# Designing a minibinder against a DUF721 domain-containing protein

The target is a DUF721 domain-containing protein from Croceimicrobium.

Target sequence: MDRNNTFKLGDAIGAFLKGHQLEERFFEAILKADWRDLMGDKVADKTNDISLEKGCLILYMSSAPLRQQLRLKQSRMIDYLNQKIGRGREPIRKVLIR

Starting binder sequence: SRERIKRRKVEVVAKLFYLRDILMSGDDDVSEEELREIYESIIRSMRELMDEIRMFLESSPNSERLRLLLRGLRSLVRAIEEVMQ

Predicted complex (target, then binder):
């Protein structure tokens, strides 16, 4: 198998996904679909909305104690989510909790 | 509709991630026949997405983002078909 031809197609796929922001919309969809399984019932019950914009995961939450708890663990949460859903990538670079 | 386009995008992206990982990592567990089936499955999904976008653009022609996506899909399908030859 020609390694150059493999890289060419692989690179074309990557450029296509990035150029059309398909990676971010895909990861956002996964986060929304799997949120309860990822974060547990207590967090999910208090999460009103999720969005992923330019690497920023925005969480809209209805519990002030839970918001504060998650803010204190932002770095761990980012690492955990990227490991679970990132497919070897790091789609989440920061979190805003509202 | 726009919801069908969203669902087809997720399907296409999942399959493209899978194919890219195989191509870039040299996964030895995937036979030549399995790889060909993956190519065919991805092309089918991409063509279905292209059809939905074309239909949407006939009634809503002002979406430049969807027009660019349609062009990108067409180009990528061509690239995959070339590798299959």
């Amino acid at each position: 198998m020609d390694r150059n031809n493999t890289f060419k197609l692989g690179d074309a796929i990557g450029a296509f996904l990035k150029g059309h922001q398909l990676e971010e919309r895909f990861f956002e969809a996964i986060l929304k679909a799997d949120w309860r399984d990822l974060m547990g019932d207590k967090v999910a019950d208090k999460t009103n909305d999720i969005s992923l914009e330019k690497g920023c995961l925005i969480l809209y939450m209805s519990s002030a104690p839970l918001r504060q708890q998650l803010r204190l663990k932002q770095s761990r949460m980012i690492d955990y989510l990227n490991q679970k859903i990132g497919r070897g990538r790091e789609p989440i670079r920061k979190v805003l909790i509202r | 509709s726009r919801e069908r386009i969203k669902r087809r995008k997720v399907e296409v992206v999942a399959k493209l991630f899978y194919l890219r990982d195989i191509l870039m990592s040299g996964d030895d567990d995937v036979s030549e026949e399995e790889l060909r089936e993956i190519y065919e499955s991805i092309i089918r999904s991409m063509r279905e997405l292209m059809d939905e976008i074309r239909m949407f653009l006939e009634s809503s022609p002002n979406s430049e983002r969807l027009r660019l996506l349609l062009r990108g899909l067409r180009s990528l399908v061509r690239a995959i078909e070339e590798v299959m030859q």

Every structure and every verdict on binding here comes from computation rather than measurement.

## 1. V83H

Val83, in the binder's third helix, rests against target Leu9. What does V83H do to the starting design, our first reference?

The mutation is predicted to be neutral, so valine stays. Histidine keeps Leu9 and also reaches target Asn5 and Thr6, but the wider reach appears to add little.

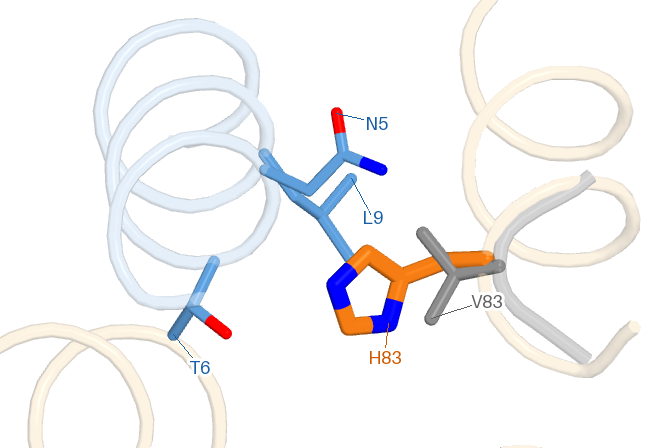
V83H with target Asn5, Thr6 and Leu9, showing the old side chain in gray, the new one in orange and target residues in blue. Only one of the repeated predictions is pictured each time, with dashes for its possible hydrogen bonds; only those that persist from model to model count as bonds in the text.

## 2. L68N

Binder Leu68, also in helix 3, only grazes target His20. How does the polar mutation L68N fare?

The modelled interface holds steady, and the reference stands. Asparagine likewise skims His20, suggesting there is little packing to lose here. Elsewhere, binder Phe17 loses contact with target Arg87.

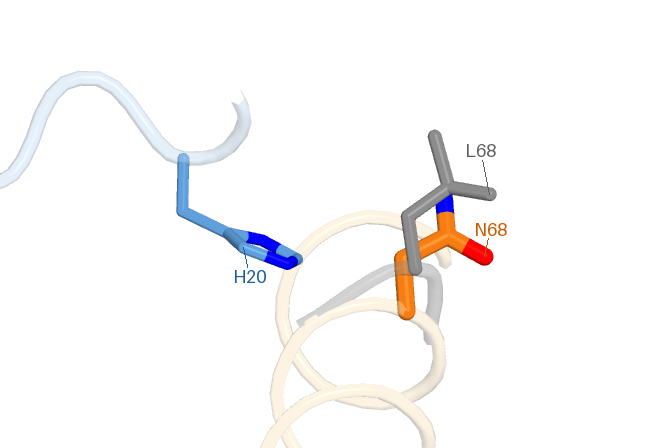
L68N beside target His20.

## 3. L23K

In helix 1, binder Leu23 lies against target Thr6 and Leu9. What happens when L23K puts a charge there?

The predicted effect is neutral, and leucine is retained. Lysine keeps Thr6 but loses Leu9, while binder Met24 leaves target Gly10. These contacts seem dispensable.

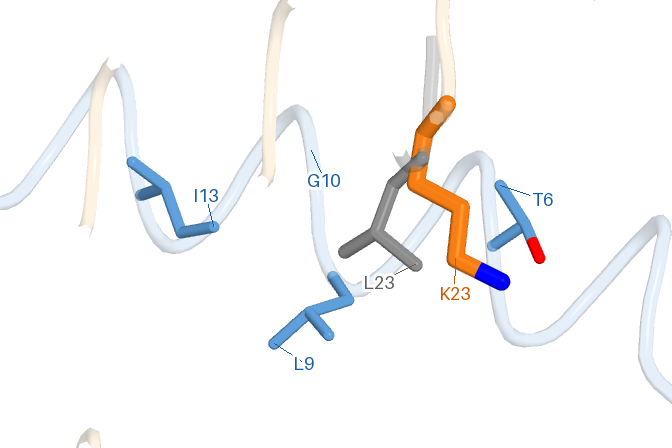
L23K with target Thr6, Leu9, Gly10 and Ile13.

## 4. A79T

Binder Ala79, in helix 3, just brushes target Leu9. What comes of A79T, which adds a branch and a hydroxyl?

The design is predicted to match the reference, which stays. Threonine hardly engages Leu9 either, probably explaining the indifference, although binder Val83 picks up target Met1.

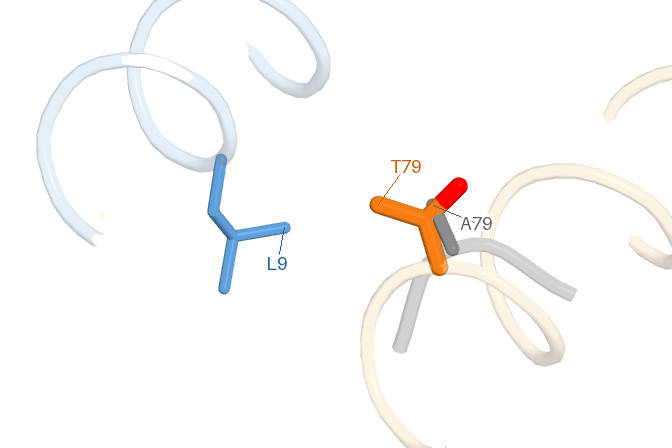
A79T near target Leu9.

## 5. L69S

Binder Leu69, in helix 3, nestles against target Phe16 and His20. How does the small, polar serine of L69S compare?

The modelled interface deteriorates, so leucine stays. Serine loses Phe16 and scarcely reaches His20, and binder Arg20 loses target Gly14. Leucine's nonpolar bulk probably covers the target's rings in a way serine cannot.

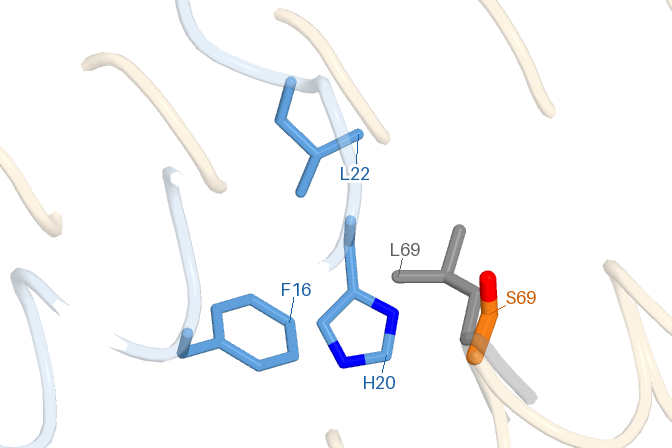
L69S with target Phe16, His20 and Leu22.

## 6. G72S

A helical turn along, binder Gly72 makes only glancing contact with target Phe16 and His20. What follows when G72S gives it a side chain?

This is predicted to be neutral, and glycine remains. Serine sits against both rings and hydrogen-bonds to His20. The bond may merely repay the cost of taking polar groups away from water.

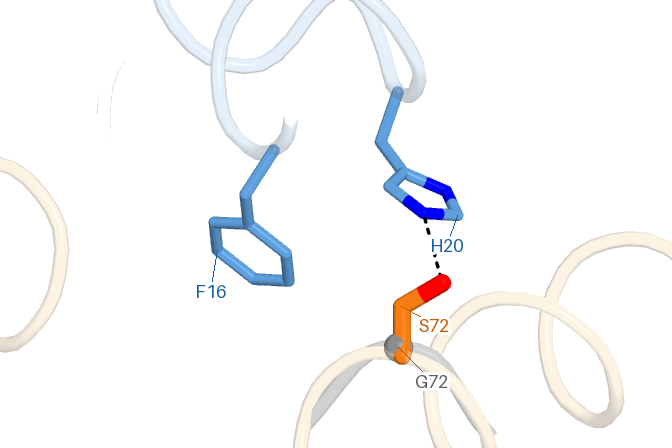
G72S facing target Phe16 and His20.

## 7. L73W

Binder Leu73, next in helix 3, also contacts target Phe16. Does the large aromatic ring of L73W suit that partner?

The mutation is predicted to be deleterious and is dropped. Tryptophan still meets Phe16, but binder Leu16 no longer does, and binder Arg20 and Leu76 lose target Gly14 and Ala12, respectively. The extra bulk plausibly disturbs the surrounding fit.

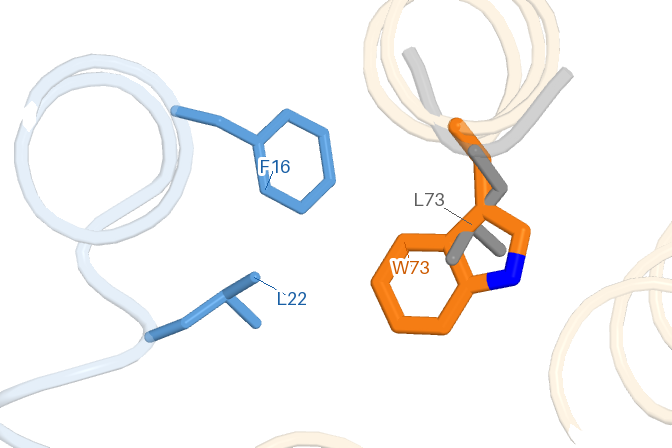
L73W with target Phe16 and Leu22.

## 8. G72L

Return to binder Gly72, at the fringe of target Phe16 and His20. What should we expect from the hydrophobic mutation G72L?

Here the modelled interface deteriorates, and the reference keeps glycine. Leucine presses against Phe16 but not His20. Since serine is tolerated, the likely problem is size: the helix may pass too close to the target to fit leucine comfortably.

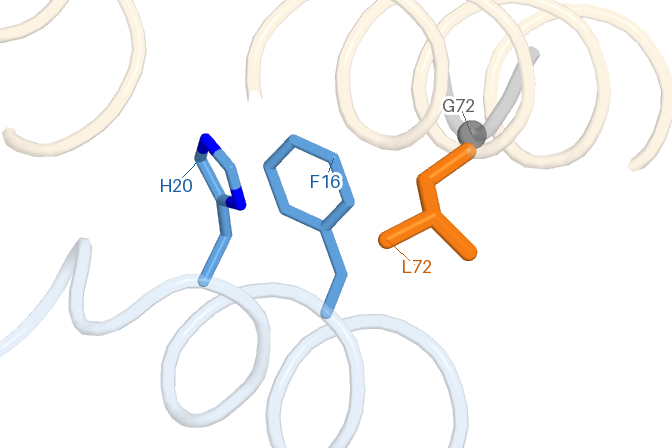
G72L beside target Phe16 and His20.

## 9. L68E

Binder Leu68 has only its faint contact with target His20. Does a negative charge, through L68E, matter?

The prediction is essentially unchanged, as is the reference. Glutamate stays at the edge of His20, as asparagine does, so this position appears to contribute little.

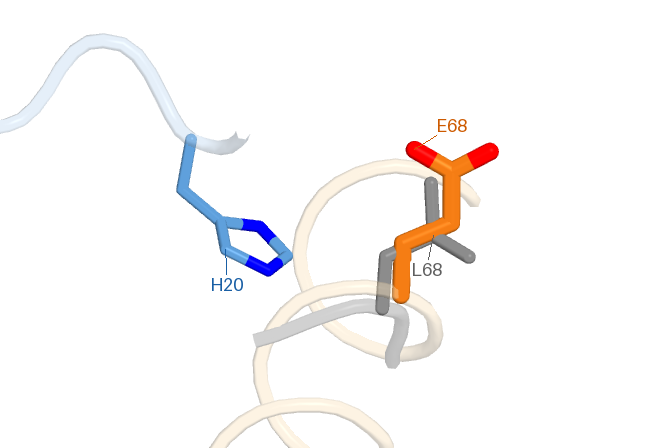
L68E near target His20.

## 10. M24H

Binder Met24, in helix 1, lies against target Phe7 and Gly10. How does M24H, with its polar ring, perform?

It is predicted to be neutral and is not carried forward. Histidine preserves both contacts and hydrogen-bonds to the backbone and side chain of target Asp11. Competition from water may leave these bonds little net value.

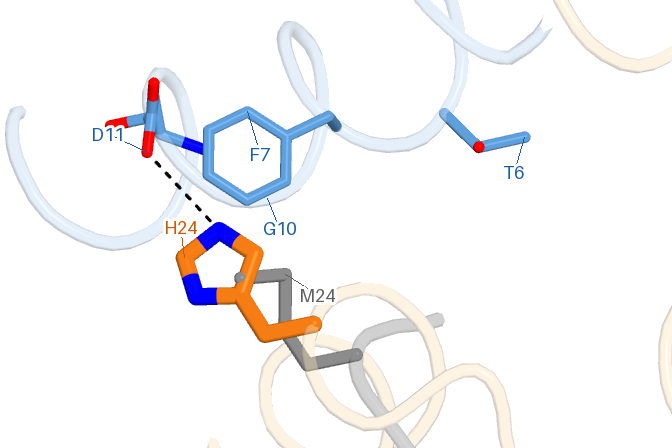
M24H with target Thr6, Phe7, Gly10 and Asp11.

## 11. F17M

Binder Phe17, in helix 1, touches target Leu17, Glu23, Phe26, Phe27, Arg87 and Arg89. What happens when F17M trades its ring for a flexible chain?

The modelled interface improves, and this design becomes the reference. Methionine keeps Glu23, Phe26, Phe27 and Arg89 on the target while giving up Leu17 and Arg87. The contacts alone do not explain the gain; perhaps a pliable nonpolar chain settles beside the target's rings with less strain.

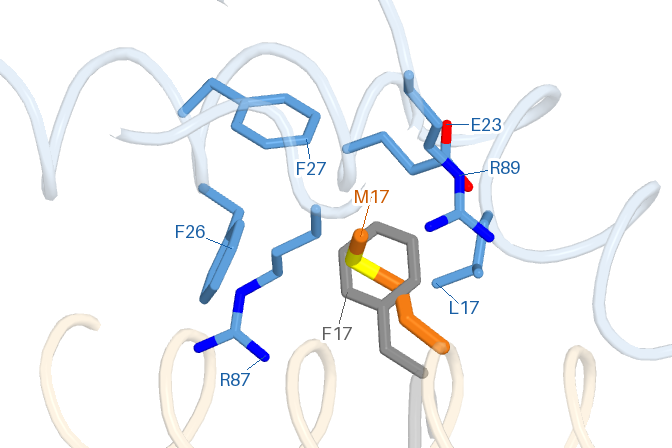
F17M among target Leu17, Glu23, Phe26, Phe27, Arg87 and Arg89.

## 12. G72W

With F17M in place, binder Gly72 still only skirts target Phe16 and His20. What does G72W make of these aromatic neighbours?

Tryptophan is predicted to be deleterious, so glycine stays. The new ring contacts both residues, and binder Leu68 now settles against His20. As with leucine, crowding probably outweighs the added contact.

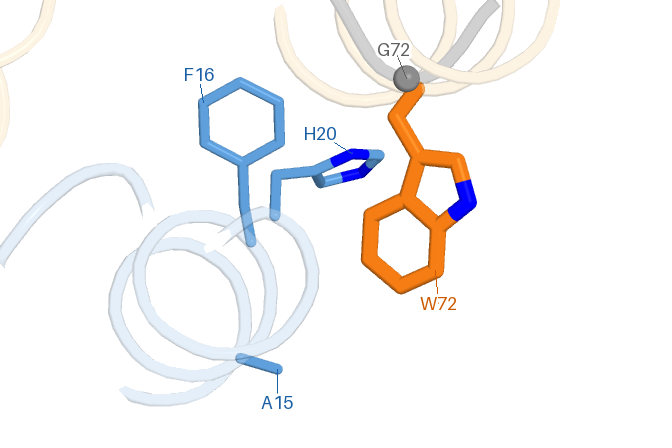
G72W with target Ala15, Phe16 and His20.

## 13. G72L

How does G72L fare in the reference carrying F17M, again replacing the binder glycine that grazes target Phe16 and His20?

Once more the modelled interface deteriorates, and the mutation is discarded. This time leucine meets both rings, and binder Leu68 gains His20. A penalty in both backgrounds strengthens the inference that space is limited.

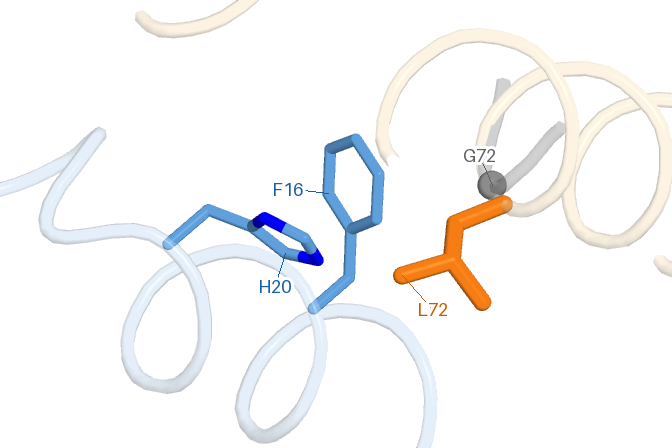
G72L alongside target Phe16 and His20.

## 14. V13T

Binder Val13, in helix 1, sits against target Leu17, Leu22 and Phe26. What does V13T do by swapping a methyl for a hydroxyl in this nonpolar setting?

The swap is predicted to be beneficial and joins F17M in the reference. Threonine retains Leu22 and Phe26 but loses Leu17. Its similar branched shape may preserve the fit, but no new contact accounts for the gain.

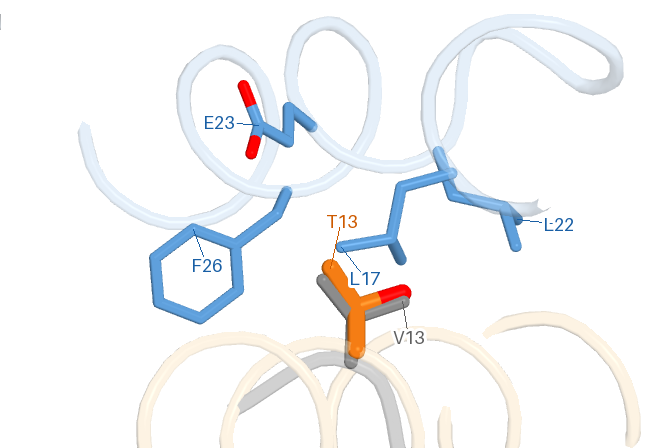
V13T with target Leu17, Leu22, Glu23 and Phe26.

## 15. R4K

Binder Arg4, early in helix 1, has no consistent partner on the target. Does R4K make a difference?

The modelled interface is about the same, and arginine stays. Lysine finds no lasting partner either and carries the same charge, so the target presumably sees little change.

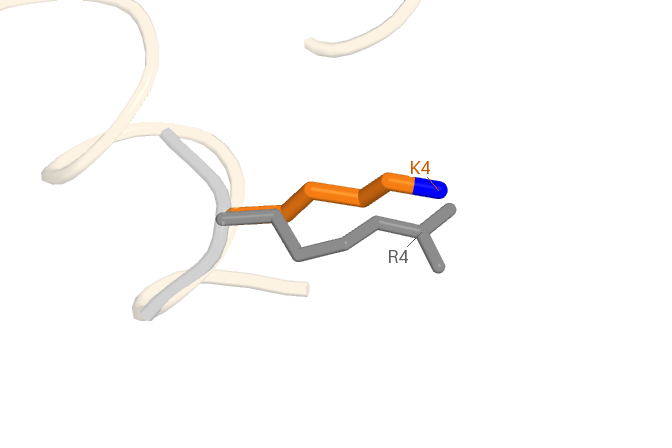
R4K, with no target residue near enough to be drawn.

## 16. L69A

Binder Leu69 leans on target Phe16 and His20. What results from L69A, which is small but nonpolar and favours helices?

Alanine is predicted to be deleterious, and leucine is kept. The short side chain hardly reaches either ring, although binder Arg20 gains target Gly10. With both alanine and serine falling short, lost bulk is a likelier cause than polarity alone.

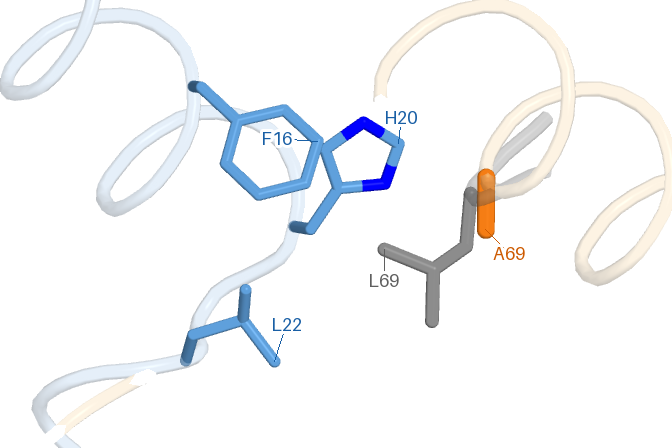
L69A with target Phe16, His20 and Leu22.

## 17. A79F

Binder Ala79 has only marginal contact with target Leu9. What does the much larger side chain of A79F bring?

The predicted outcome is neutral, leaving the reference in place. Phenylalanine spreads over target Lys8, Leu9 and Ala12, while binder Leu76 loses Ala12. The gains and the loss may cancel.

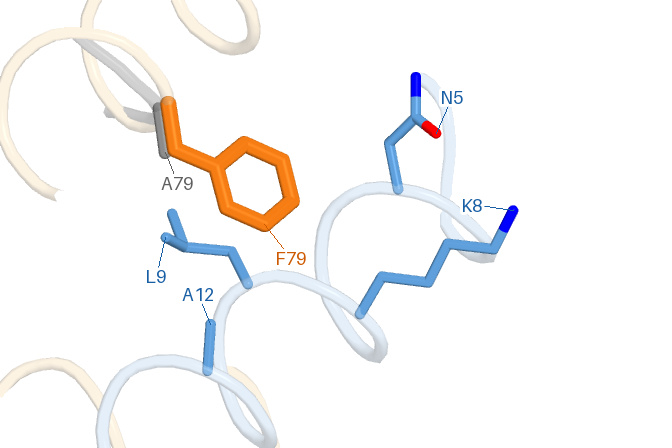
A79F with target Asn5, Lys8, Leu9 and Ala12.

## 18. K9E

Binder Lys9, in helix 1, lightly touches target Leu22. What happens when K9E reverses its charge?

The modelled interface improves, making this the new reference. Glutamate lies against Leu22 and forms a salt bridge with target Arg25, the likely source of the gain. Elsewhere, binder Arg20 gains target Gly10, and binder Arg65 now sits near Arg25, a pairing of positive charges that the glutamate may help offset.

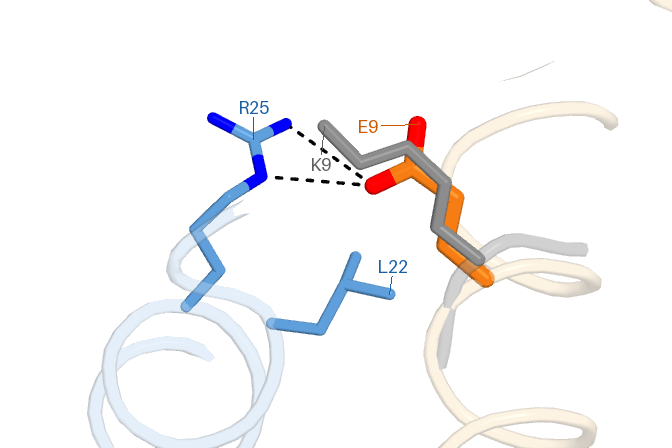
K9E with target Leu22 and Arg25.

## The resulting design

The best design carries K9E/V13T/F17M. Its interface is modelled with confidence and is predicted to be far better than that of the start.

Final sequence: SRERIKRREVEVTAKLMYLRDILMSGDDDVSEEELREIYESIIRSMRELMDEIRMFLESSPNSERLRLLLRGLRSLVRAIEEVMQ

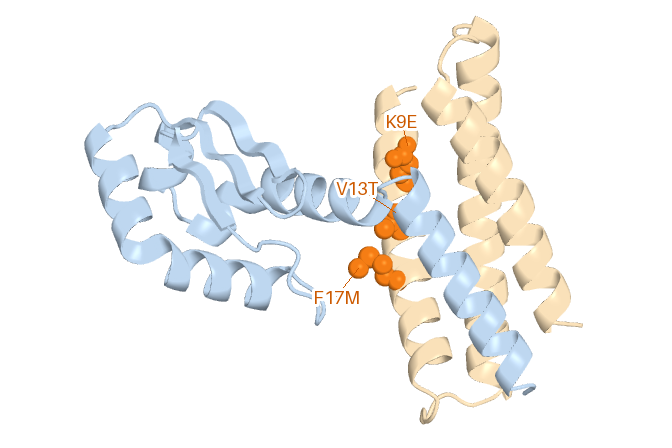
The whole final complex, with the target in pale blue, the binder in pale orange and the side chains of K9E/V13T/F17M as orange spheres.

## What does this target want?

The predictions favour a largely nonpolar face built from binder helices 1 and 3. Binder Leu16, Leu69, Leu73 and Leu76 gather around target Phe16, binder Leu19 helps cover target Ile13, and binder Ile80 meets target Leu9. Of these, only positions 69 and 73 are tested, and both prefer leucine to the replacements tried.

Near target Phe26, the models favour flexible methionine at binder position 17 and small, branched threonine at 13, with glutamate at 9 to pair with target Arg25. The final model also has salt bridges from binder Arg20 to target Glu23 and from binder Asp21 to target Arg89, though no mutation tests their worth.

Binder positions 4, 23, 24, 68, 79 and 83 tolerate the mutations tried, with no predicted gain even where contacts or hydrogen bonds are added. What the predictions discourage is upsetting the fit around target Phe16 and His20: avoid shrinking binder Leu69 or enlarging Leu73 to tryptophan, and keep position 72 as small as glycine or serine.